Q: What is the target, and where does the binder sit on it?

A: It is a helix-turn-helix conjugative transposon-like domain-containing protein from Companilactobacillus, or possibly one domain of that protein. The site is a helical surface that mixes hydrophobic side chains with glutamines and acidic residues. All structures and binding outcomes here are predictions from modeled complexes, not measurements.

Q: The target sequence is MNIKKDLFKAIKANDEDKILSCMQPLIFKAIKNKPINDQQDYYQELAIEIIKTSRRCPFYSGHKFESFLEKNNLLI

The starting binder, a nanobody, is QVQLVESGGGLVQAGGSLRLSCAASGSISSSSSVGWYRQAPGKQRELVAAIFGYDDINYADSVKGRFTLSRDNAKNTVYLQMNSLKPEDTAVYYCNVTRVRSYWGQGTQVTVSS

Structure prediction before any mutation:
């Protein structure tokens, strides 16, 4: 499965559930090494930022969304 | 908007079992984290068991092998099966569903007598 293609298709469709579903494995990978009692807050923070970023920069250039992923260790 | 209602708490002797249920008022997205947390008097709320959106369930070390988290998506319900209960498990247990918003239930008291 090409997660990048599925993610950008979901962003284009403005499908928040699909956007987050595509990103869930990467979100979990990013939070897995955080203290277990803090992981819920980190999950929520990343979910919020993924949706906010997808609305502001809907892969139209791809650069800003990819920079966000890099900053948060969510690289595919 | 999701409302969560916990049930199944109560008083039980050490070594006993309880099954907690958390009924959601609306559909729980598959992209949501779901889980159970607990808080004993004078202590910080701690994770008991949660699914953070991938297939793995995270359990606190203190409950591994004794507690089992499950969900029934058709019923929008999350369960916590608690076996081999110990006095140290005494706490208020909270159900949580988190995505971009976080929803908590009111909590259900679990008391384990020695």
């Amino acid at each position: 499965m090409n997660i990048k293609k599925d993610l950008f298709k979901a962003i284009k469709a403005n499908d928040e559930d699909k956007i987050l579903s595509c990103m869930q494995p990467l979100i979990f990978k990013a939070i897995k090494n955080k203290p277990i009692n803090d992981q819920q807050d980190y999950y929520q923070e990343l979910a919020i930022e993924i949706i906010k970023t997808s609305r502001r920069c809907p892969f139209y250039s791809g650069h800003k969304f990819e920079s966000f992923l890099e900053k948060n260790n969510l690289l595919i | 908007q999701v409302q969560l209602v916990e049930s199944g708490g109560g008083l039980v002797q050490a070594g006993g079992s309880l099954r907690l249920s958390c009924a959601a008022s609306g559909s729980i997205s598959s992209s949501s984290s779901v889980g159970w947390y607990r808080q004993a008097p004078g202590k910080q709320r701690e994770l008991v068991a949660a699914i953070f959106g991938y297939d793995d369930i995270n359990y606190a070390d203190s409950v591994k092998g004794r507690f089992t988290l499950s969900r029934d998506n058709a019923k929008n319900t999350v369960y916590l099966q608690m076996n081999s209960l110990k006095p140290e498990d005494t706490a208020v247990y909270y159900c949580n569903v988190t995505r971009v918003r976080s929803y908590w239930g009111q909590g259900t008291q679990v008391t384990v007598s020695s």

How do they meet?

A: With each chain numbered sequentially rather than by an antibody scheme, the binder's CDR1 serines lie against the target's D17, L20, Q24 and Y43. F52 in CDR2 nestles among target F28, I31, Q39, Q40 and Y43, while CDR3 reaches from target E16 to Q44 and I48. Framework residues cover target I36, N37 and Q40. Each step is compared with the baseline, the best design up to that point.

Q: What does S30A+S31W do in CDR1?

A: Predicted affinity is lower. Both serines make backbone hydrogen bonds with target Q24, and S31 also meets target L20 and Y43. The variant has no reliable modeled placement, so its contacts are unknown. Tryptophan may be too bulky here, though the two replacements cannot be separated.

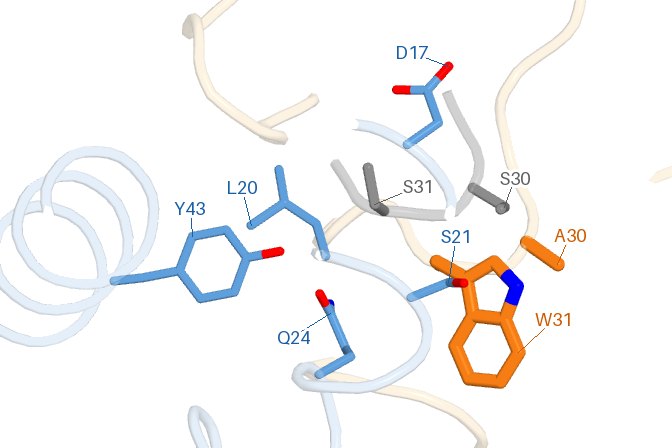
S30A+S31W near target L20, Q24 and Y43, with old side chains in gray, new ones in orange and target residues in blue. Dashes in these pictures mark polar contacts in a single prediction; the text goes by what most predictions agree on, which may be fewer bonds.

Q: And G53R+T98R?

A: The pair is predicted to be deleterious. G53 in CDR2 only grazes target Q24 and Y43, while T98 in CDR3 hydrogen bonds to target Q40 and rests against Q44. The new arrangement is uncertain, but either long, charged arginine could crowd a space that holds a small residue.

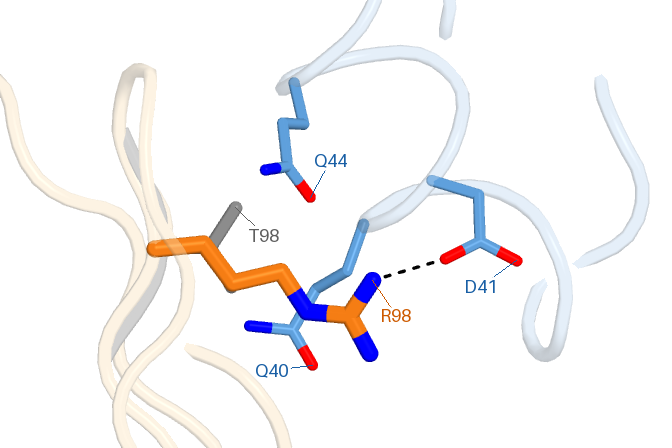
T98R beside target Q40, D41 and Q44.

Q: How does S33K+F52D fare?

A: It scores far below the baseline. S33 in CDR1 leans on target Y43, and the F52 ring fills the patch around target F28, I31 and Y43. No dependable complex emerges. Both replacements bring charge to a largely nonpolar surface, and losing the ring is plausibly costly too.

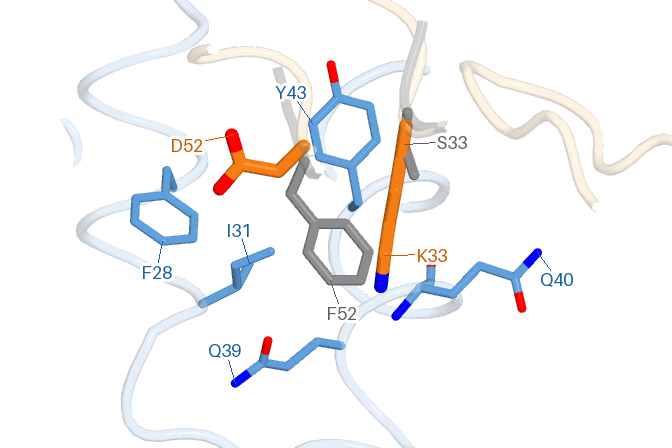
S33K+F52D laid onto the earlier design's pose, near target F28, I31, Q40 and Y43.

Q: What about S31I alone?

A: Predicted affinity is lower, and the binder's position becomes uncertain. Isoleucine might seem a good partner for target L20, but the serine sits where the loop backbone bonds to target Q24 and Y43. A larger side chain may prevent that close approach.

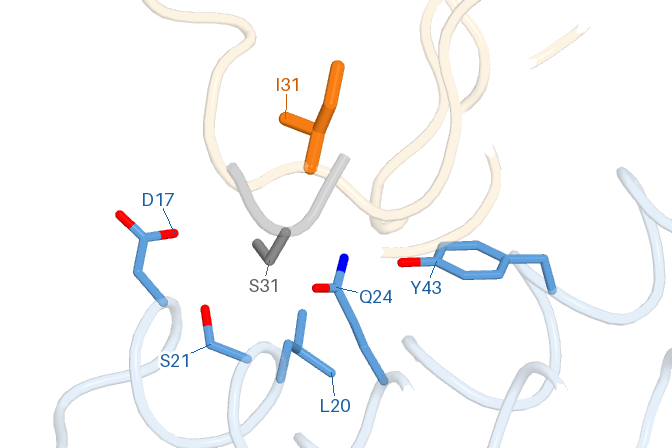
S31I laid onto the earlier design's pose, near target L20, Q24 and Y43.

Q: What comes of S32I+R101Y?

A: This variant scores below the baseline. S32 in CDR1 brushes target Q24 and Y43, and R101 in CDR3 brushes target Q44. With such faint original contacts and no trustworthy model of the new ones, the loss is unexplained.

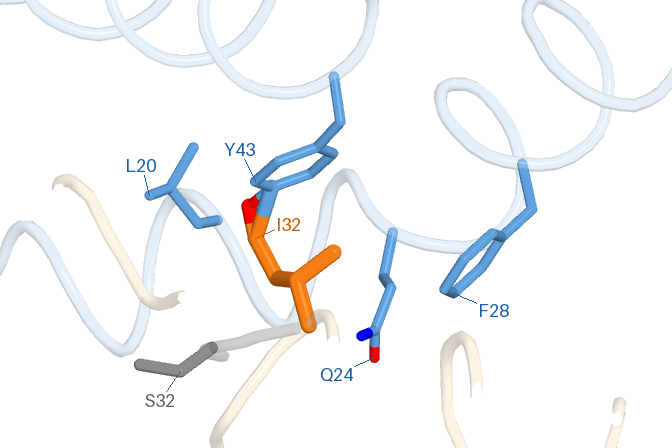
S32I among target L20, Q24, F28 and Y43.

Q: And S32T+T98A?

A: The combination is predicted to be deleterious, with the binding geometry unresolved. Alanine cannot make T98's side-chain hydrogen bond and offers less surface to target Q40 and Q44. That may matter, as may the added branch at binder position 32, near target Q24.

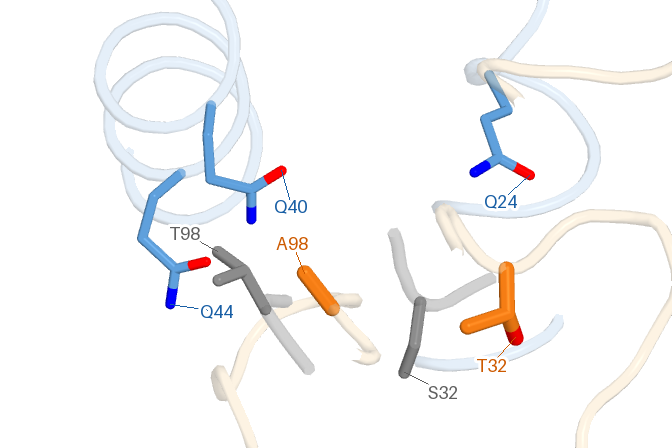
S32T+T98A with target Q24, Q40 and Q44.

Q: What does S30G do?

A: It is predicted to be neutral. The backbone hydrogen bond from S30 to target Q24 fades to a marginal contact with glycine. Neither that bond nor the serine side chain seems essential.

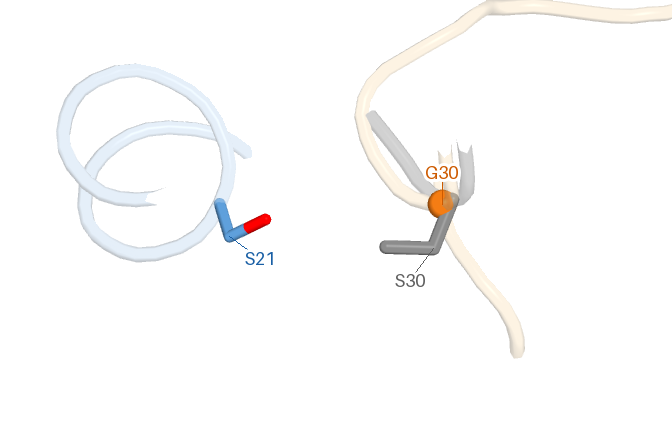
S30G near target S21.

Q: How about S31T+R101Q?

A: Predicted affinity is about the same. Threonine keeps the backbone bonds to target Q24 and Y43 and extends its contact from target L20 to S21 and Q24, while binder S30 loses its bond to Q24. Q101 stays as peripheral as the arginine. Position 31 apparently tolerates an extra methyl group. The starting design remains the baseline.

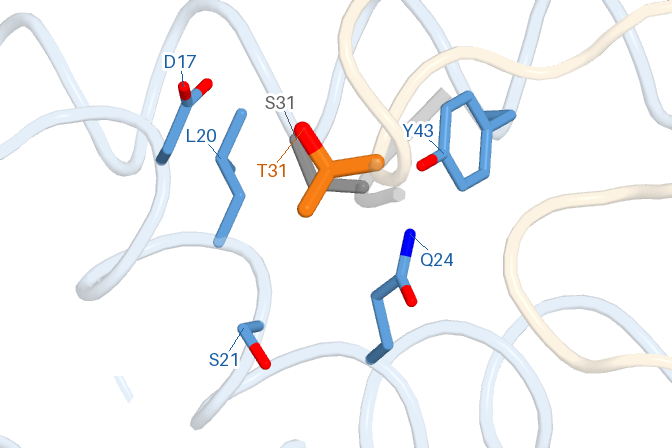
S31T among target L20, S21, Q24 and Y43.

Q: What happens with G53S?

A: Predicted affinity is higher. The glycine hardly reaches target Q24 and Y43, whereas serine settles against target F28. A small side chain may fill spare room or steady CDR2, since serine allows fewer backbone shapes than glycine. G53S enters the baseline.

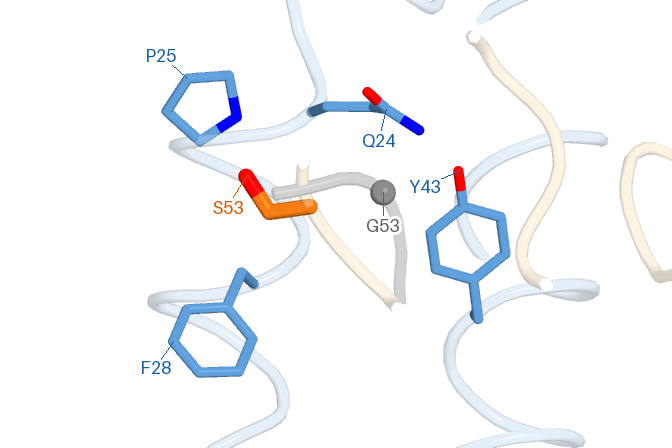
G53S beside target Q24, P25, F28 and Y43.

Q: And S31G+T98V?

A: The pair is predicted to be beneficial. In this baseline, S31 hydrogen bonds to target D17 and touches L20; glycine gives up both but keeps the backbone bond to target Y43. Valine, similar in shape to threonine, still lies against target Q40 and Q44 without the hydrogen bond.

The neighbors rearrange too. Binder S32 gains a backbone bond to target Q24, S33 bonds to target Q40, and A50 comes against that same glutamine. Binder S53 leaves target F28, and N96 loses its bond to Q40. The loops may be seating more comfortably, though neither replacement can take sole credit. Both are carried forward.

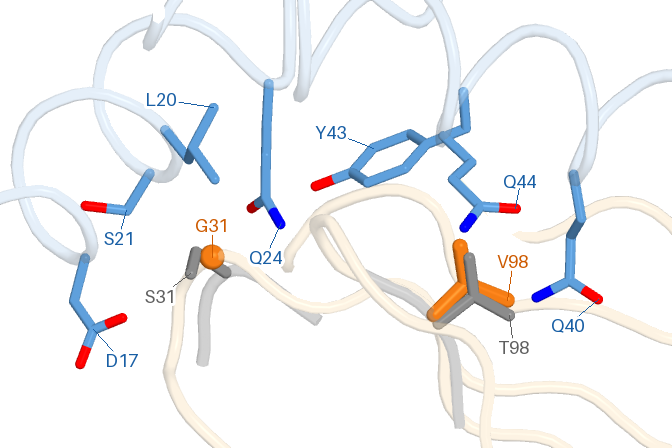
S31G+T98V with target D17, L20, Q24, Q40, Y43 and Q44.

Q: What is the effect of D56Y in CDR2?

A: Predicted affinity is much lower. The aspartate rests against target F28. Tyrosine keeps that contact and adds target P25, while binder F52 gains a backbone bond to target Q24. These contacts do not explain the drop, and they show that touching more of the target need not help.

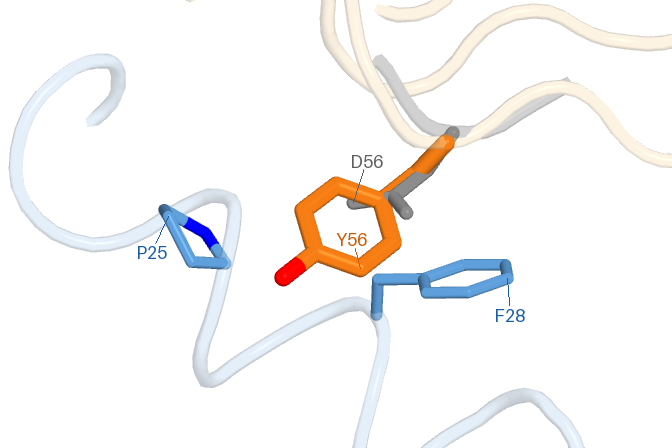
D56Y next to target P25 and F28.

Q: How does Y59E+V98P compare?

A: It scores far below the baseline and cannot be placed reliably. Y59 in CDR2 only skims target I36, but V98 sits directly against target Q40 and Q44. Proline restricts the backbone and removes its amide hydrogen, which could distort CDR3. The new charge at binder position 59 may also contribute.

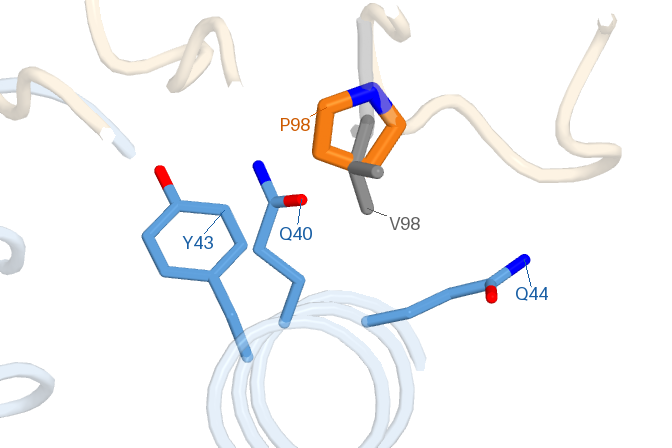
V98P laid onto the earlier design's pose, near target Q40, Y43 and Q44.

Q: What about S30I+G35D in CDR1?

A: Predicted affinity falls sharply, and the modeled complex is unreliable. S30 has a backbone bond to target Q24, and G35 lies just within reach of target Q40. Aspartate may force a charge into tight space near that glutamine, or isoleucine may disturb the loop.

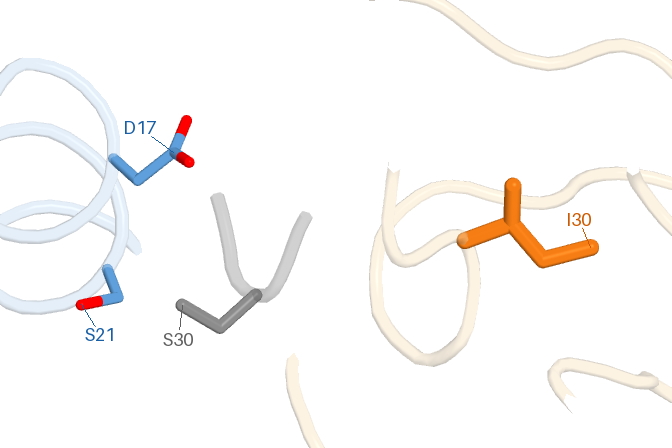
S30I laid onto the earlier design's pose, near target D17 and S21.

Q: And R101K?

A: It is predicted to be neutral. Lysine keeps the positive charge and, like arginine, makes only glancing contact with target Q44. This side chain seems to contribute little, and the baseline keeps R101.

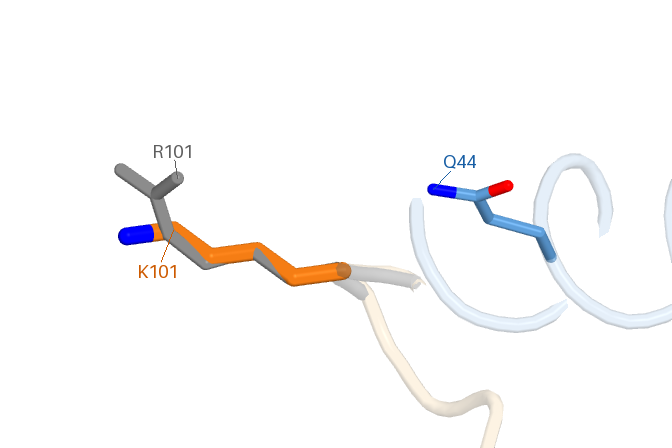
R101K near target Q44.

Q: What does R99N+S102T do in CDR3?

A: It scores above the baseline. R99 forms salt bridges with target E16 and D17 and lies on L20; asparagine gives those up and only brushes target L20, Q44 and A47. Meanwhile, position 102 goes from a faint contact to a hydrogen bond with target Q44. Binder N96 regains its bond to target Q40, and V100 reaches target I51.

Exposed salt bridges compete with water, so a closer CDR3 fit may outweigh them. The two replacements are not tested separately, and both join the baseline.

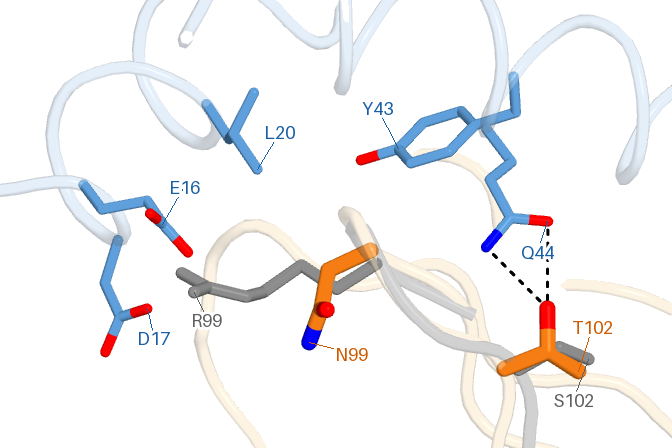
R99N+S102T with target E16, D17, L20, Y43 and Q44.

Q: How does A50W fare in CDR2?

A: It is predicted to be deleterious. Alanine touches target Q40, while tryptophan spreads across target I31, Q39, Q40 and Y43 and hydrogen bonds to Q39. New backbone bonds form elsewhere, but binder F52 loses target I31, Y37 loses target Q40, and S32 loses its bond to target Q24. The large ring seems to displace neighbors that already fit.

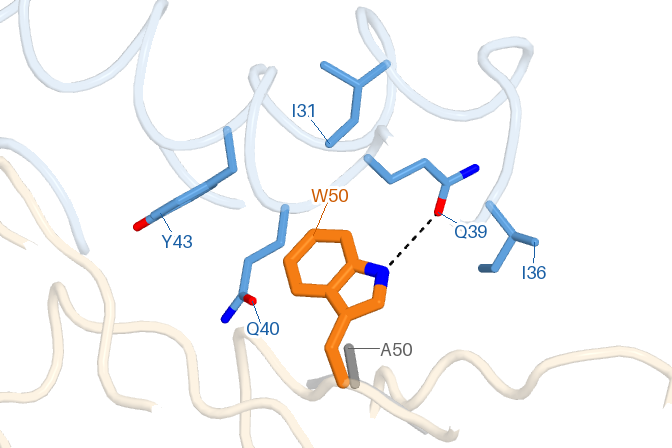
A50W among target I31, I36, Q39, Q40 and Y43.

Q: And G35T+N99D?

A: Predicted affinity is far lower, with no clear binding arrangement. Both original residues touch the target only lightly. Threonine adds bulk near target Q40, and aspartate puts a negative charge where arginine once paired with target E16 and D17. Crowding, repulsion or both could be responsible.

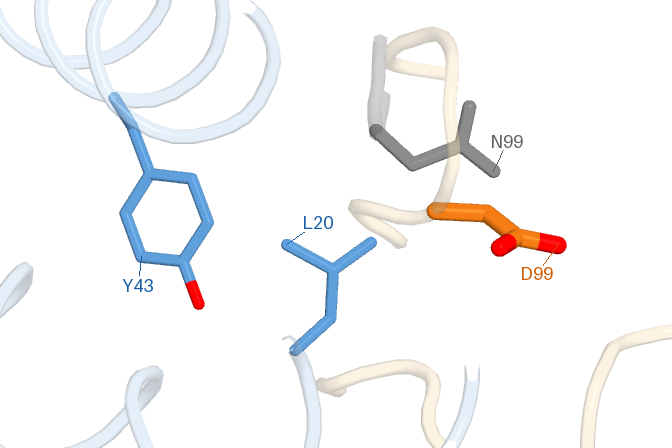
N99D near target L20 and Y43.

Q: What comes of S32Q+N99L?

A: It scores far below the baseline. Leucine makes fuller contact than asparagine, lying against target L20, Y43 and A47 with a backbone bond to Q44, and binder F52 gains a backbone bond to target Q24. However, Q32 loses the serine's bond to Q24 and finds no stable partner. Binder S29 also lets go of target D17, and V100 of target A47. A loosened CDR1 may outweigh the gains, though either replacement could be the cause.

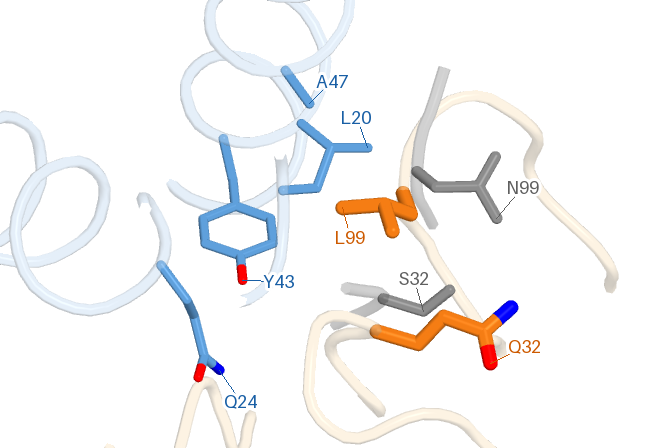
S32Q+N99L with target L20, Q24, Y43 and A47.

Q: What about A50N?

A: Predicted affinity is lower. Asparagine trades alanine's snug contact with target Q40 for weak ones with I36, Q39 and Q40. Binder F52, N99 and R101 gain backbone bonds, but S29, S53 and N58 lose their links to target D17, Q24 and F28, respectively. Together with the tryptophan result, this suggests that position 50 has little room to spare.

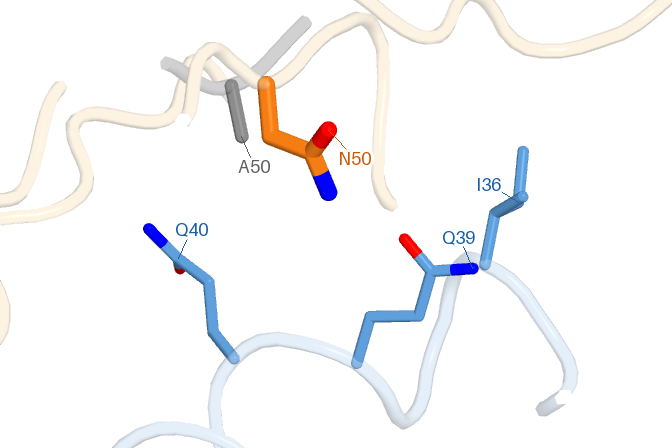
A50N beside target I36, Q39 and Q40.

Q: Which design comes out best overall?

A: The one carrying S31G+G53S+T98V+R99N+S102T. Its predicted affinity is far higher than the starting design's, and its interface is modeled with confidence.

Its sequence is QVQLVESGGGLVQAGGSLRLSCAASGSISSGSSVGWYRQAPGKQRELVAAIFSYDDINYADSVKGRFTLSRDNAKNTVYLQMNSLKPEDTAVYYCNVVNVRTYWGQGTQVTVSS

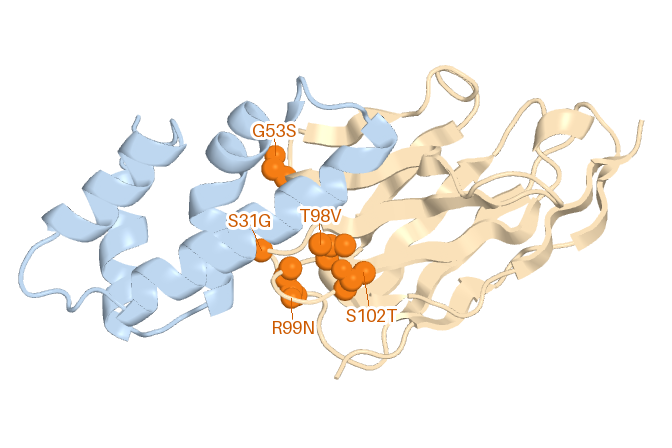
The whole final complex, with the target in pale blue, the binder in pale orange and side chains that differ from the start as orange spheres.

Q: So what does this target want from a binder?

A: The predictions favor an aromatic anchor surrounded by compact residues. Binder F52 covers target F28, I31 and Y43, supported by S53, D56 and N58, while framework L47 meets target I36 and N37. Small CDR1 residues, with glycine at 31 and serine at 32, bring the backbone close enough to bond with target Q24 and Y43, and S29 holds target D17.

Target Q40 takes hydrogen bonds from binder S33, Y37 and N96, with the small nonpolar A50 and V98 alongside. Target Q44 bonds to binder T102 and the backbone of V100, whose side chain covers target A47, I48 and I51. A neutral asparagine serves at binder position 99, so salt bridges to the acidic edge appear dispensable, and position 101 accepts lysine or glutamine.

The predictions argue against bulk at binder positions 31 and 50 and against tyrosine at 56. On the weaker evidence of paired replacements, they also disfavor enlarging 32 or 35, charge at 33 or 52, arginine, alanine or proline at 98, and aspartate or leucine at 99. Above all, they favor replacements that let the neighboring residues fit over those that simply add contact.